User: The target is a site-specific integrase from Ralstonia solanacearum.

Target sequence: MNKFLDGEIVLCTHDDGESELKAGQPSFFIETGNDATVFEEPTLFLDQEFASAGATPSRHTWAAAGQALKTWFQYLQAIEKDWSAATAQDRIDYRDAYLNAISPRTGQAYEASTVAARMSVIRAFYVYARASDWYHGDVGLTRSAEVLHS

Starting binder: MSEVLKKRLEKMIKEIDELIEKQSKRSNESILDQLKRLKEEAERFYRGWNSEGGITELFELMREFRLLKRQVEEEEEEEEQ

A model of the two together, with the target as the first chain:
Amino acid sequence: MNKFLDGEIVLCTHDDGESELKAGQPSFFIETGNDATVFEEPTLFLDQEFASAGATPSRHTWAAAGQALKTWFQYLQAIEKDWSAATAQDRIDYRDAYLNAISPRTGQAYEASTVAARMSVIRAFYVYARASDWYHGDVGLTRSAEVLHS
Amino acid sequence: MSEVLKKRLEKMIKEIDELIEKQSKRSNESILDQLKRLKEEAERFYRGWNSEGGITELFELMREFRLLKRQVEEEEEEEEQ
């Protein structure tokens, strides 16, 4: 059984005083049947990148980053790919899937700026995962700025 | 429409058809009924694909199929032991 592929990705936010996490800080869980386990890698990433910085991010910044990662993991589940096996092409295909989709909330296409922001969060997660030795691939971590130097 | 997701859905429909044929030979009526329902929903998505409320529901449909496929595989392994 692969918990990531077979589970439901659950994003939770905390109220003040419910845990050691700050109010509005997201946590990820993977639910399989009656079992739920903490999805540590994205949870630690969000804690490290947003809560541990010198200034506490707003709840909206955390929520947006959490949602970006949730939609990314759901996409990977749909193509039957573990998050640690993701490639640069997968990230490009994720972008295209959402740019070609209509938001059910608005009845309009997802804005390119929203999709771009989500792509940036995904990239940052994999930078963190690689630095943490959880991930050994490349989802397109080389910046376009390298093109500007040539 | 995303060509990657459309191709995954086409593959899923083909896999459902293969499992329906297999389960018909084994007379597994409960799983057969579930597969037939999944096929109808998958074909509805494929033929009427639009983004209106669809991408999240598509992910849920694909997950349902993966779980049912796993159940079929586990039952086949148990019967062979």

Model: Every structure and binding outcome here is a prediction drawn from a modeled interface, not a measurement.

User: Tell me what p.Ser2Val, p.Arg8Val and p.Gly53Trp in the binder do to affinity.

Model: They lower predicted affinity sharply. Binder Ser2 originally rests on target Ala97, Gly53 grazes target Ile102, and Arg8 lies against target Ile79 while forming a salt bridge with Glu80. Valine cannot keep that charge pair, which may contribute, but the variant cannot be placed reliably. The starting binder remains the parent sequence.

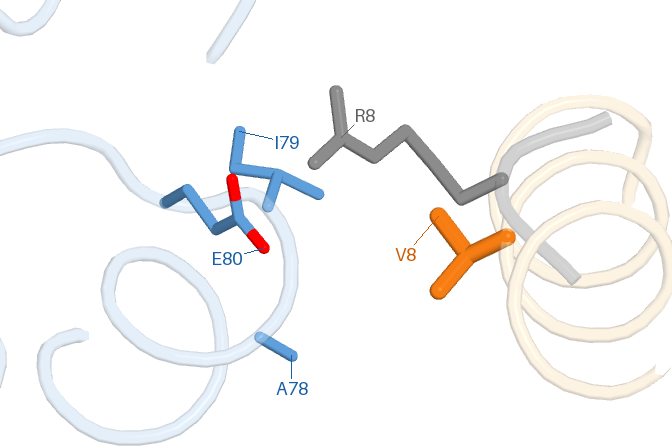
Binder p.Arg8Val beside target Ile79 and Glu80, with the old side chain gray, the new one orange and target residues blue. Here and below, any dashes link polar atoms that lie close in one sampled model; the text goes by what most predictions agree on, which may be fewer bonds.

User: Is p.Phe59Asn with p.Arg66Tyr and p.Arg70His something I'd regret ordering?

Model: Probably; predicted binding gets much worse. In the parent sequence, Phe59 covers target Gln74, Tyr75 and Ala78, Arg66 hydrogen-bonds to the backbone of target Leu5, and Arg70 meets target Asp6. No dependable arrangement emerges for the variant; small, polar asparagine may cover that helical surface poorly.

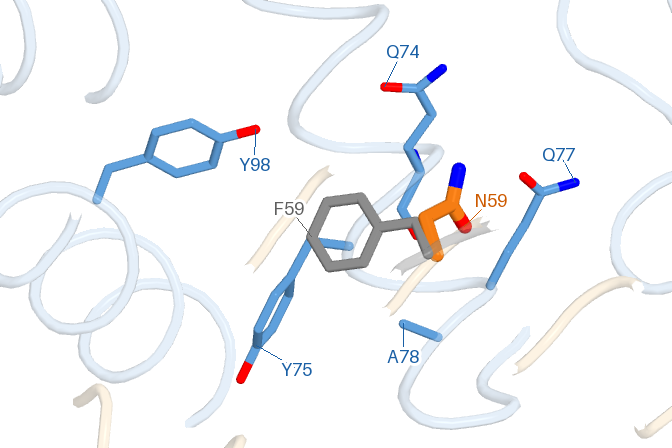
Binder p.Phe59Asn, overlaid on the parent's pose, near target Gln74, Tyr75 and Ala78.

User: Assess whether p.Gly54Gln with p.Arg63Gln damages binding.

Model: It doesn't; predicted binding improves greatly. On the binder's third helix, Gln63 keeps arginine's contact with target Glu8 and adds a hydrogen bond to the backbone of Gly7, perhaps because the shorter amide fits better. Binder loop residue 54, previously without a steady partner, now brushes target Ile102 and Pro104. Either could be responsible, and both enter the parent sequence.

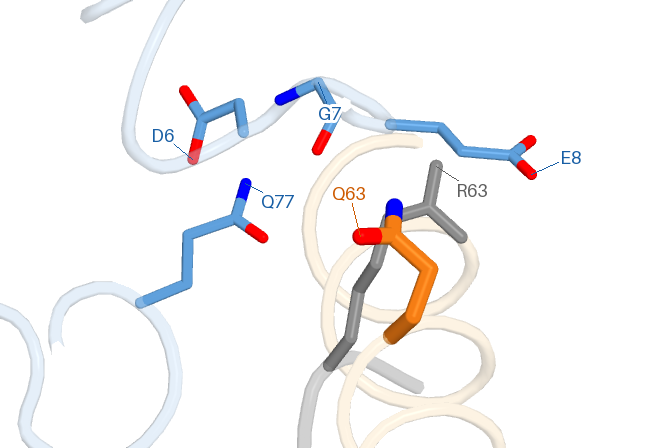
Binder p.Arg63Gln beside target Gly7 and Glu8.

User: Should p.Met1Ser with p.Ser2Ile be considered a gain-of-binding variant?

Model: No, it is predicted to lose binding heavily. At the parent's N-terminus, Met1 skims target Asn100 and Ser2 sits against target Ala97. The variant has no trustworthy placement, and those modest contacts don't explain so large a loss.

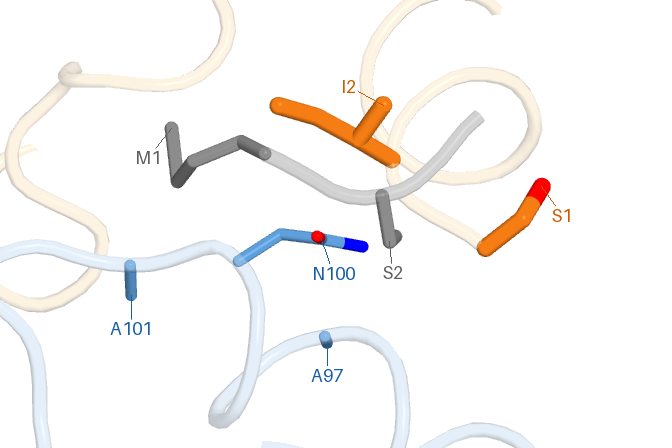
Binder p.Met1Ser and p.Ser2Ile near target Ala97 and Asn100.

User: Judge the p.Ser2Ile, p.Leu67Arg and p.Glu74Val variant: does binding drop?

Model: Yes, modeled binding drops steeply. Beforehand, binder Ser2 meets target Ala97, Leu67 just reaches target Asp6, and binder Glu74 has no consistent contact. The new interface is uncertain. Ile2 is shared with the previous variant, but neither tests it alone.

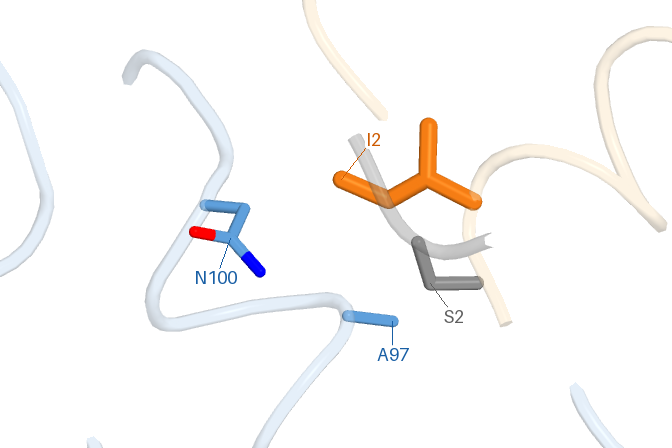
Binder p.Ser2Ile beside target Ala97 and Asn100.

User: What do p.Arg8Gln, p.Gly53Phe and p.Phe59Leu do to the strength of the complex?

Model: They strengthen the predicted complex. Binder Phe53 keeps glycine's backbone hydrogen bond with target Ile102 and adds packing against Ala97 and Ala101, whose small side chains plausibly leave room for a ring. Binder Gln8 gives up the salt bridge to target Glu80 but lies against Ala78 and Ile79. Binder Leu59 retains target Gln74 and Tyr75 while releasing Ala78, and binder Glu60 gains a hydrogen bond to target Gln74. All three substitutions carry forward.

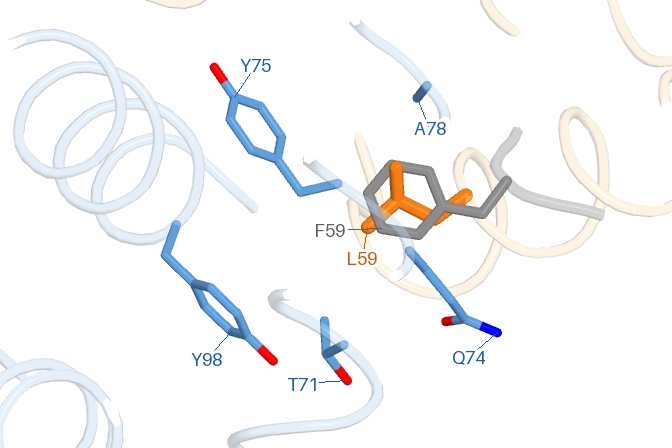
Binder p.Phe59Leu facing target Gln74, Tyr75 and Ala78.

User: Tell me what p.Leu5Ala, p.Glu60Tyr and p.Gln63Val do to affinity.

Model: They greatly lower expected affinity. In the parent sequence, Leu5 leans on target Tyr75, while Glu60 and Gln63 both hydrogen-bond to target Gln74. The variant finds no convincing position, possibly because alanine shortens a hydrophobic contact and valine's side chain cannot hydrogen-bond.

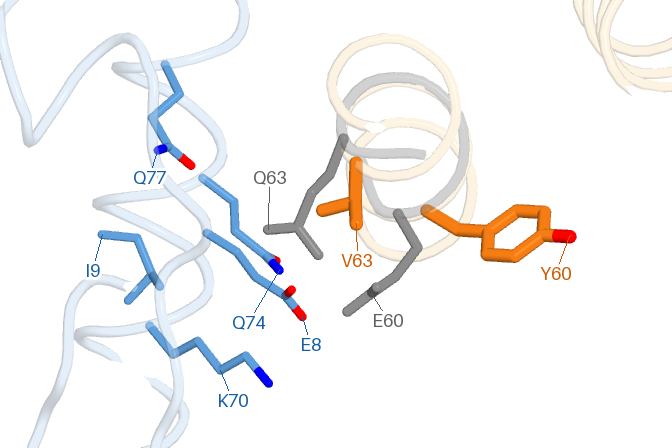
Binder p.Gln63Val and p.Glu60Tyr, overlaid on the parent's pose, near target Glu8 and Gln74.

User: Would I regret ordering p.Ser2Trp, p.Leu5Met and p.Ile55Val?

Model: Probably; computed binding is far worse. Binder Trp2 engages target Ala97 and Asn100 more fully than serine, and Met5 adds target Ala97 to Tyr75. However, trimming binder Ile55 to valine loses target Tyr94 and Ala97, leaving Tyr98 and Ala101. Binder Gln63 also loses its bond to target Gln74. Extra contact near the terminus may not compensate for thinner hydrophobic packing.

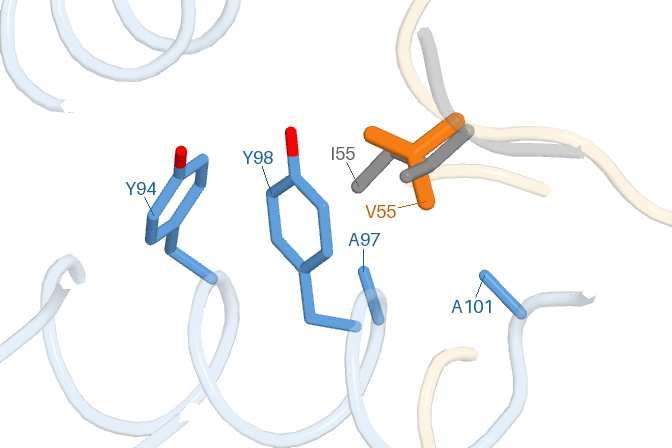
Binder p.Ile55Val among target Tyr94, Ala97, Tyr98 and Ala101.

User: Assess whether p.Leu5Trp with p.Gln54Trp damages binding.

Model: It does; predicted binding suffers badly. The parent's Leu5, on the first helix, contacts target Tyr75, and its Gln54 lightly touches target Ile102 and Pro104. Bulky tryptophans might crowd either site, though the variant's geometry is too uncertain to tell.

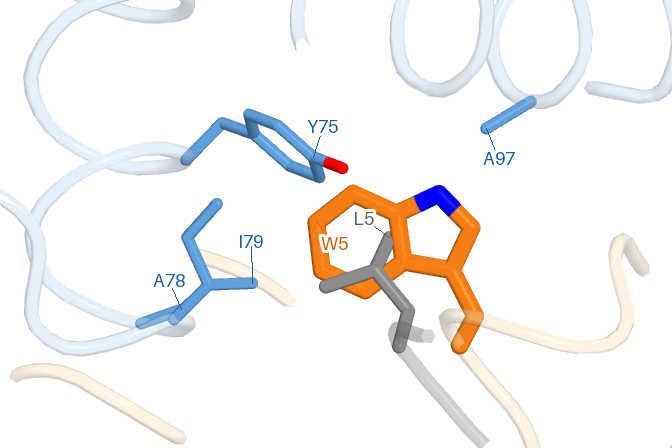
Binder p.Leu5Trp near target Tyr75, Ala78 and Ile79.

User: Does p.Met1His with p.Leu59Asn and p.Arg66His count as a gain-of-binding variant?

Model: No, it loses much of its modeled binding. Binder Met1 only grazes target Asn100, but Leu59 covers target Gln74 and Tyr75, and Arg66 hydrogen-bonds to target Gln77. As before, asparagine at 59 together with a replacement for Arg66 leaves no credible complex, so their effects remain entangled.

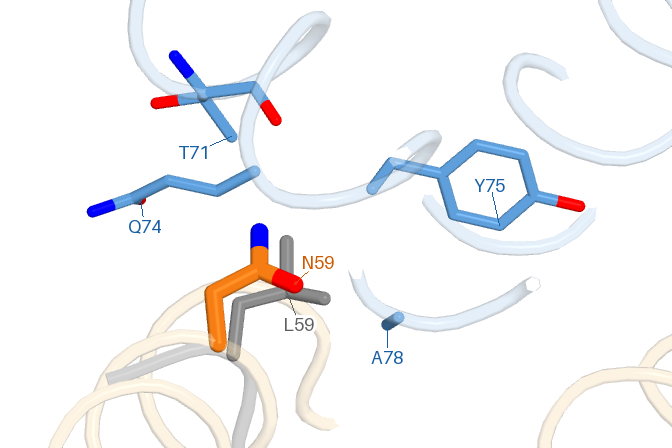
Binder p.Leu59Asn, overlaid on the parent's pose, beside target Gln74 and Tyr75.

User: Judge p.Met1Ser, p.Thr56Glu and p.Glu74Val: does binding drop?

Model: No, predicted binding climbs. Where binder Thr56 scarcely reaches target Thr71 and Tyr98, Glu56 lies against both, hydrogen-bonds to Tyr98 and forms a salt bridge with target Arg118. Its length and charge offer a likely explanation, although binder Ser1 also gains a backbone hydrogen bond to target Asp93. Binder residue 74 still has no steady partner. All three join the parent sequence.

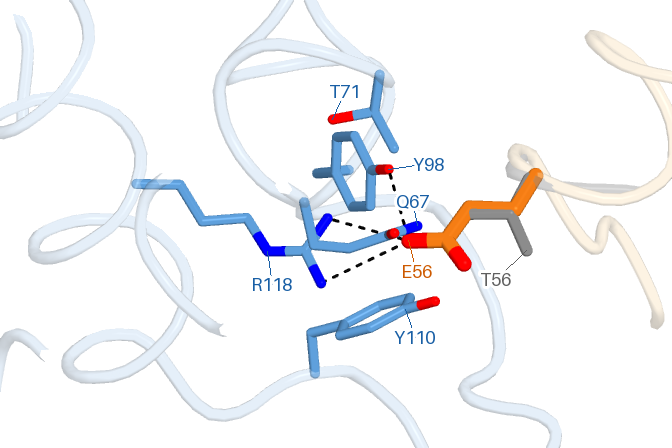
Binder p.Thr56Glu with target Thr71, Tyr98 and Arg118.

User: What do p.Leu5Tyr and p.Gln63Tyr do to the strength of the complex?

Model: They weaken the modeled complex severely. Binder Leu5 and Gln63 sit against target Tyr75 and Glu8, respectively, in the parent. The tyrosines' contacts cannot be assigned, but a rigid ring may be hard to accommodate at either position.

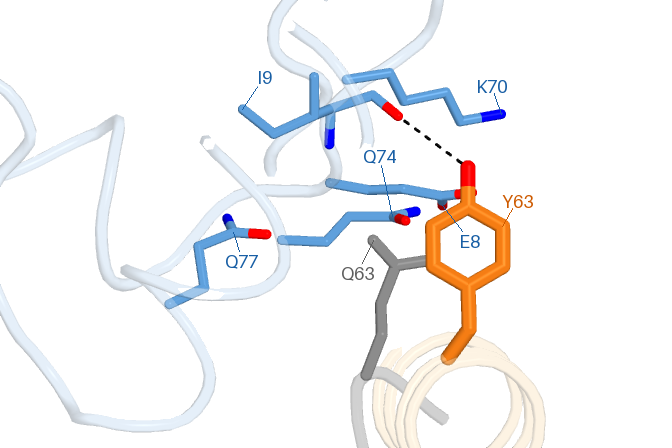
Binder p.Gln63Tyr near target Glu8, Gln74 and Gln77.

User: Tell me what p.Leu5Ile, p.Gln54Asn and p.Leu59Ile do to affinity.

Model: They lower predicted affinity by a wide margin. The binder shifts, and its residues 5 and 59 both leave target Tyr75: Ile5 moves to target Ile79, and Ile59 keeps only target Gln74. Binder Asn54 gains a hydrogen bond to the backbone of target Ile102, but binder Phe53 loses its own. Isoleucine branches closer to the backbone than leucine, so shape may matter as much as hydrophobicity.

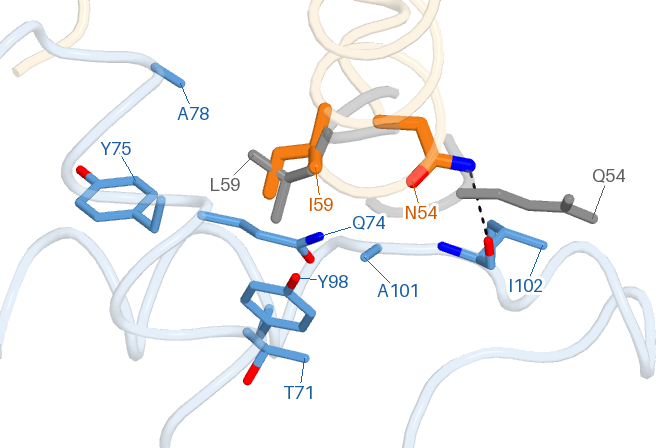
Binder p.Leu59Ile and p.Gln54Asn with target Gln74, Tyr75 and Ile102.

User: Is p.Ser2Ile with p.Ile55Phe and p.Arg70Ile something I'd regret ordering?

Model: No, it improves predicted binding. Binder Phe55 keeps target Ala97 and Tyr98 and trades Ala101 for Tyr75 and Tyr94, suggesting that a ring suits this tyrosine cluster. Binder Ile2 settles against target Asp96, Ala97 and Asn100, where serine makes only glancing contact. Binder Ile70 still meets target Asp6, without arginine's salt bridge. All three are kept, so Ile2 is tolerated here despite appearing in earlier losses.

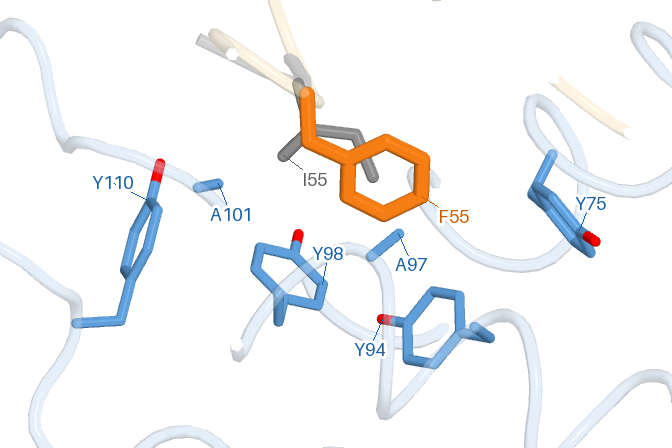
Binder p.Ile55Phe among target Tyr75, Tyr94 and Tyr98.

User: Assess whether p.Lys11Glu, p.Arg66Gln and p.Leu67Phe damage binding.

Model: They do; expected binding suffers greatly. In the parent sequence, Lys11 forms a salt bridge with target Glu80, Arg66 bonds to target Gln77, and Leu67 rests on target Glu8. The charge reversal could turn attraction into repulsion, though there is no reliable structure to support that.

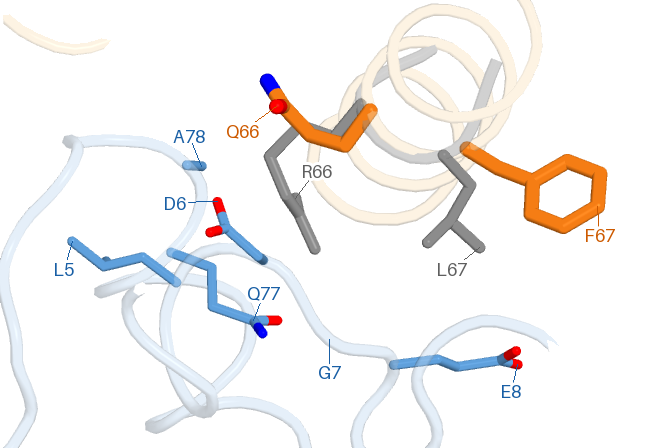
Binder p.Arg66Gln and p.Leu67Phe, overlaid on the parent's pose, near target Glu8 and Gln77.

User: Should p.Phe55Ile with p.Glu56Met and p.Arg66Asp be considered a gain-of-binding variant?

Model: No, it shows a large predicted loss. The binder docks differently. Its Ile55 keeps only Tyr75 of the target's tyrosine cluster and picks up Ala78. Binder Met56 takes over target Tyr94, Ala97 and Tyr98, without glutamate's hydrogen bond or salt bridge. Binder Asp66 leaves target Gln77 for a hydrogen bond with Gln67 and a salt bridge with Lys70. These new pairings apparently cannot replace the old ones.

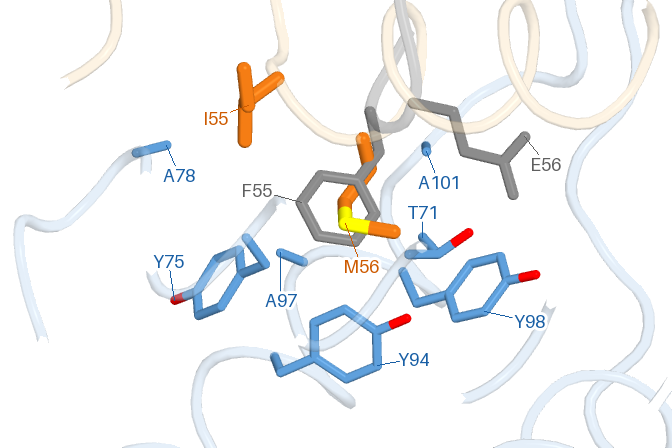
Binder p.Glu56Met and p.Phe55Ile with target Tyr75, Tyr94 and Tyr98.

User: Judge p.Gln54Ile, p.Glu56Asn and p.Arg66Val: does binding drop?

Model: Yes, computed binding drops sharply. The parent's Gln54 only brushes the target, but its Glu56 bonds to target Tyr98 and Arg118, and its Arg66 to target Gln77. The variant's placement is unresolved; plausibly it matters that neutral asparagine cannot keep the salt bridge, nor valine the hydrogen bond.

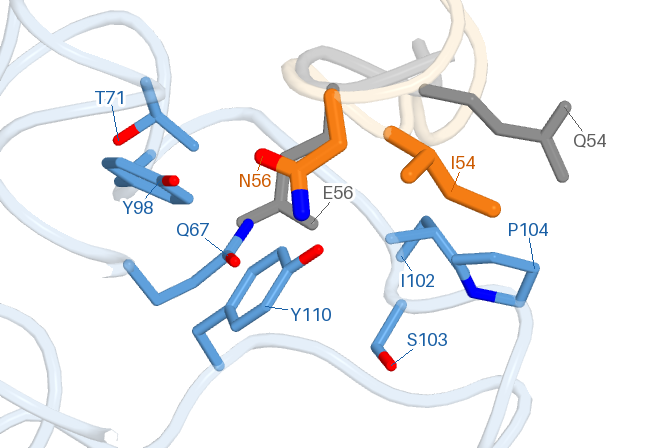
Binder p.Glu56Asn and p.Gln54Ile, overlaid on the parent's pose, near target Tyr98, Ile102 and Pro104.

User: What do p.Phe53Val, p.Leu59Asn and p.Gln63Tyr do to the strength of the complex?

Model: They are predicted to weaken it greatly. In the parent sequence, Phe53 spans target Ala97, Asn100 and Ala101, Leu59 covers target Gln74 and Tyr75, and Gln63 meets target Glu8. No clear binding mode emerges, perhaps because both 53 and 59 lose hydrophobic surface.

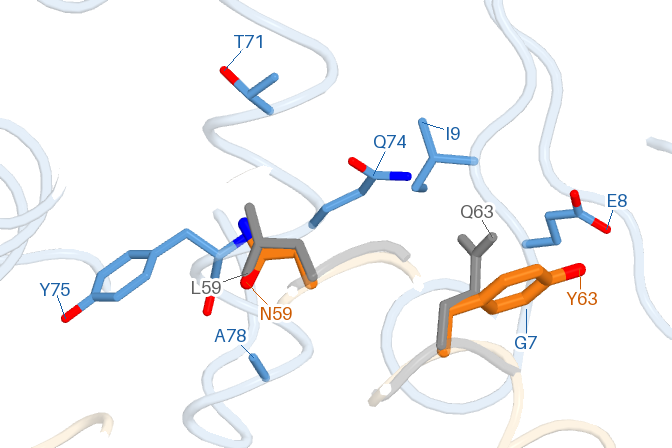
Binder p.Gln63Tyr and p.Leu59Asn, overlaid on the parent's pose, near target Glu8, Gln74 and Tyr75.

User: Which design comes out best overall?

Model: The parent sequence carrying p.Met1Ser, p.Ser2Ile, p.Arg8Gln, p.Gly53Phe, p.Gly54Gln, p.Ile55Phe, p.Thr56Glu, p.Phe59Leu, p.Arg63Gln, p.Arg70Ile and p.Glu74Val. It is predicted to bind far better than the start, with a confidently modeled interface.

Final binder: SIEVLKKQLEKMIKEIDELIEKQSKRSNESILDQLKRLKEEAERFYRGWNSEFQFEELLELMQEFRLLKIQVEVEEEEEEQ

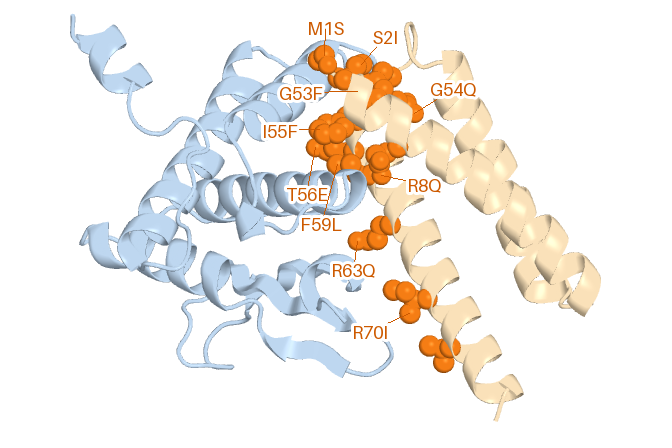
The whole final complex, with the target pale blue, the binder pale orange and side chains that differ from the start as orange spheres.

User: What does this target want from a binder?

Model: The predictions favor a hydrophobic center. That means an aromatic ring at binder 55 among target Tyr75, Tyr94 and Tyr98, leucines at binder 5 and 59 against target Tyr75, and phenylalanine at binder 53 over target Ala97 and Ala101, with its backbone bonded to target Ile102.

Around that center they favor matched polar groups on the binder: Glu56 for target Tyr98 and Arg118, Glu60 for target Gln74, Gln63 beside target Glu8, Arg66 for target Gln77, and Gln8 and Lys11 for target Glu80.

They disfavor binder variants that replace Leu5 or Arg66, shrink residue 55, remove the charge of Glu56, put asparagine or isoleucine at 59, or put valine or tyrosine at 63. Because every variant combines substitutions, each of these preferences is an inference.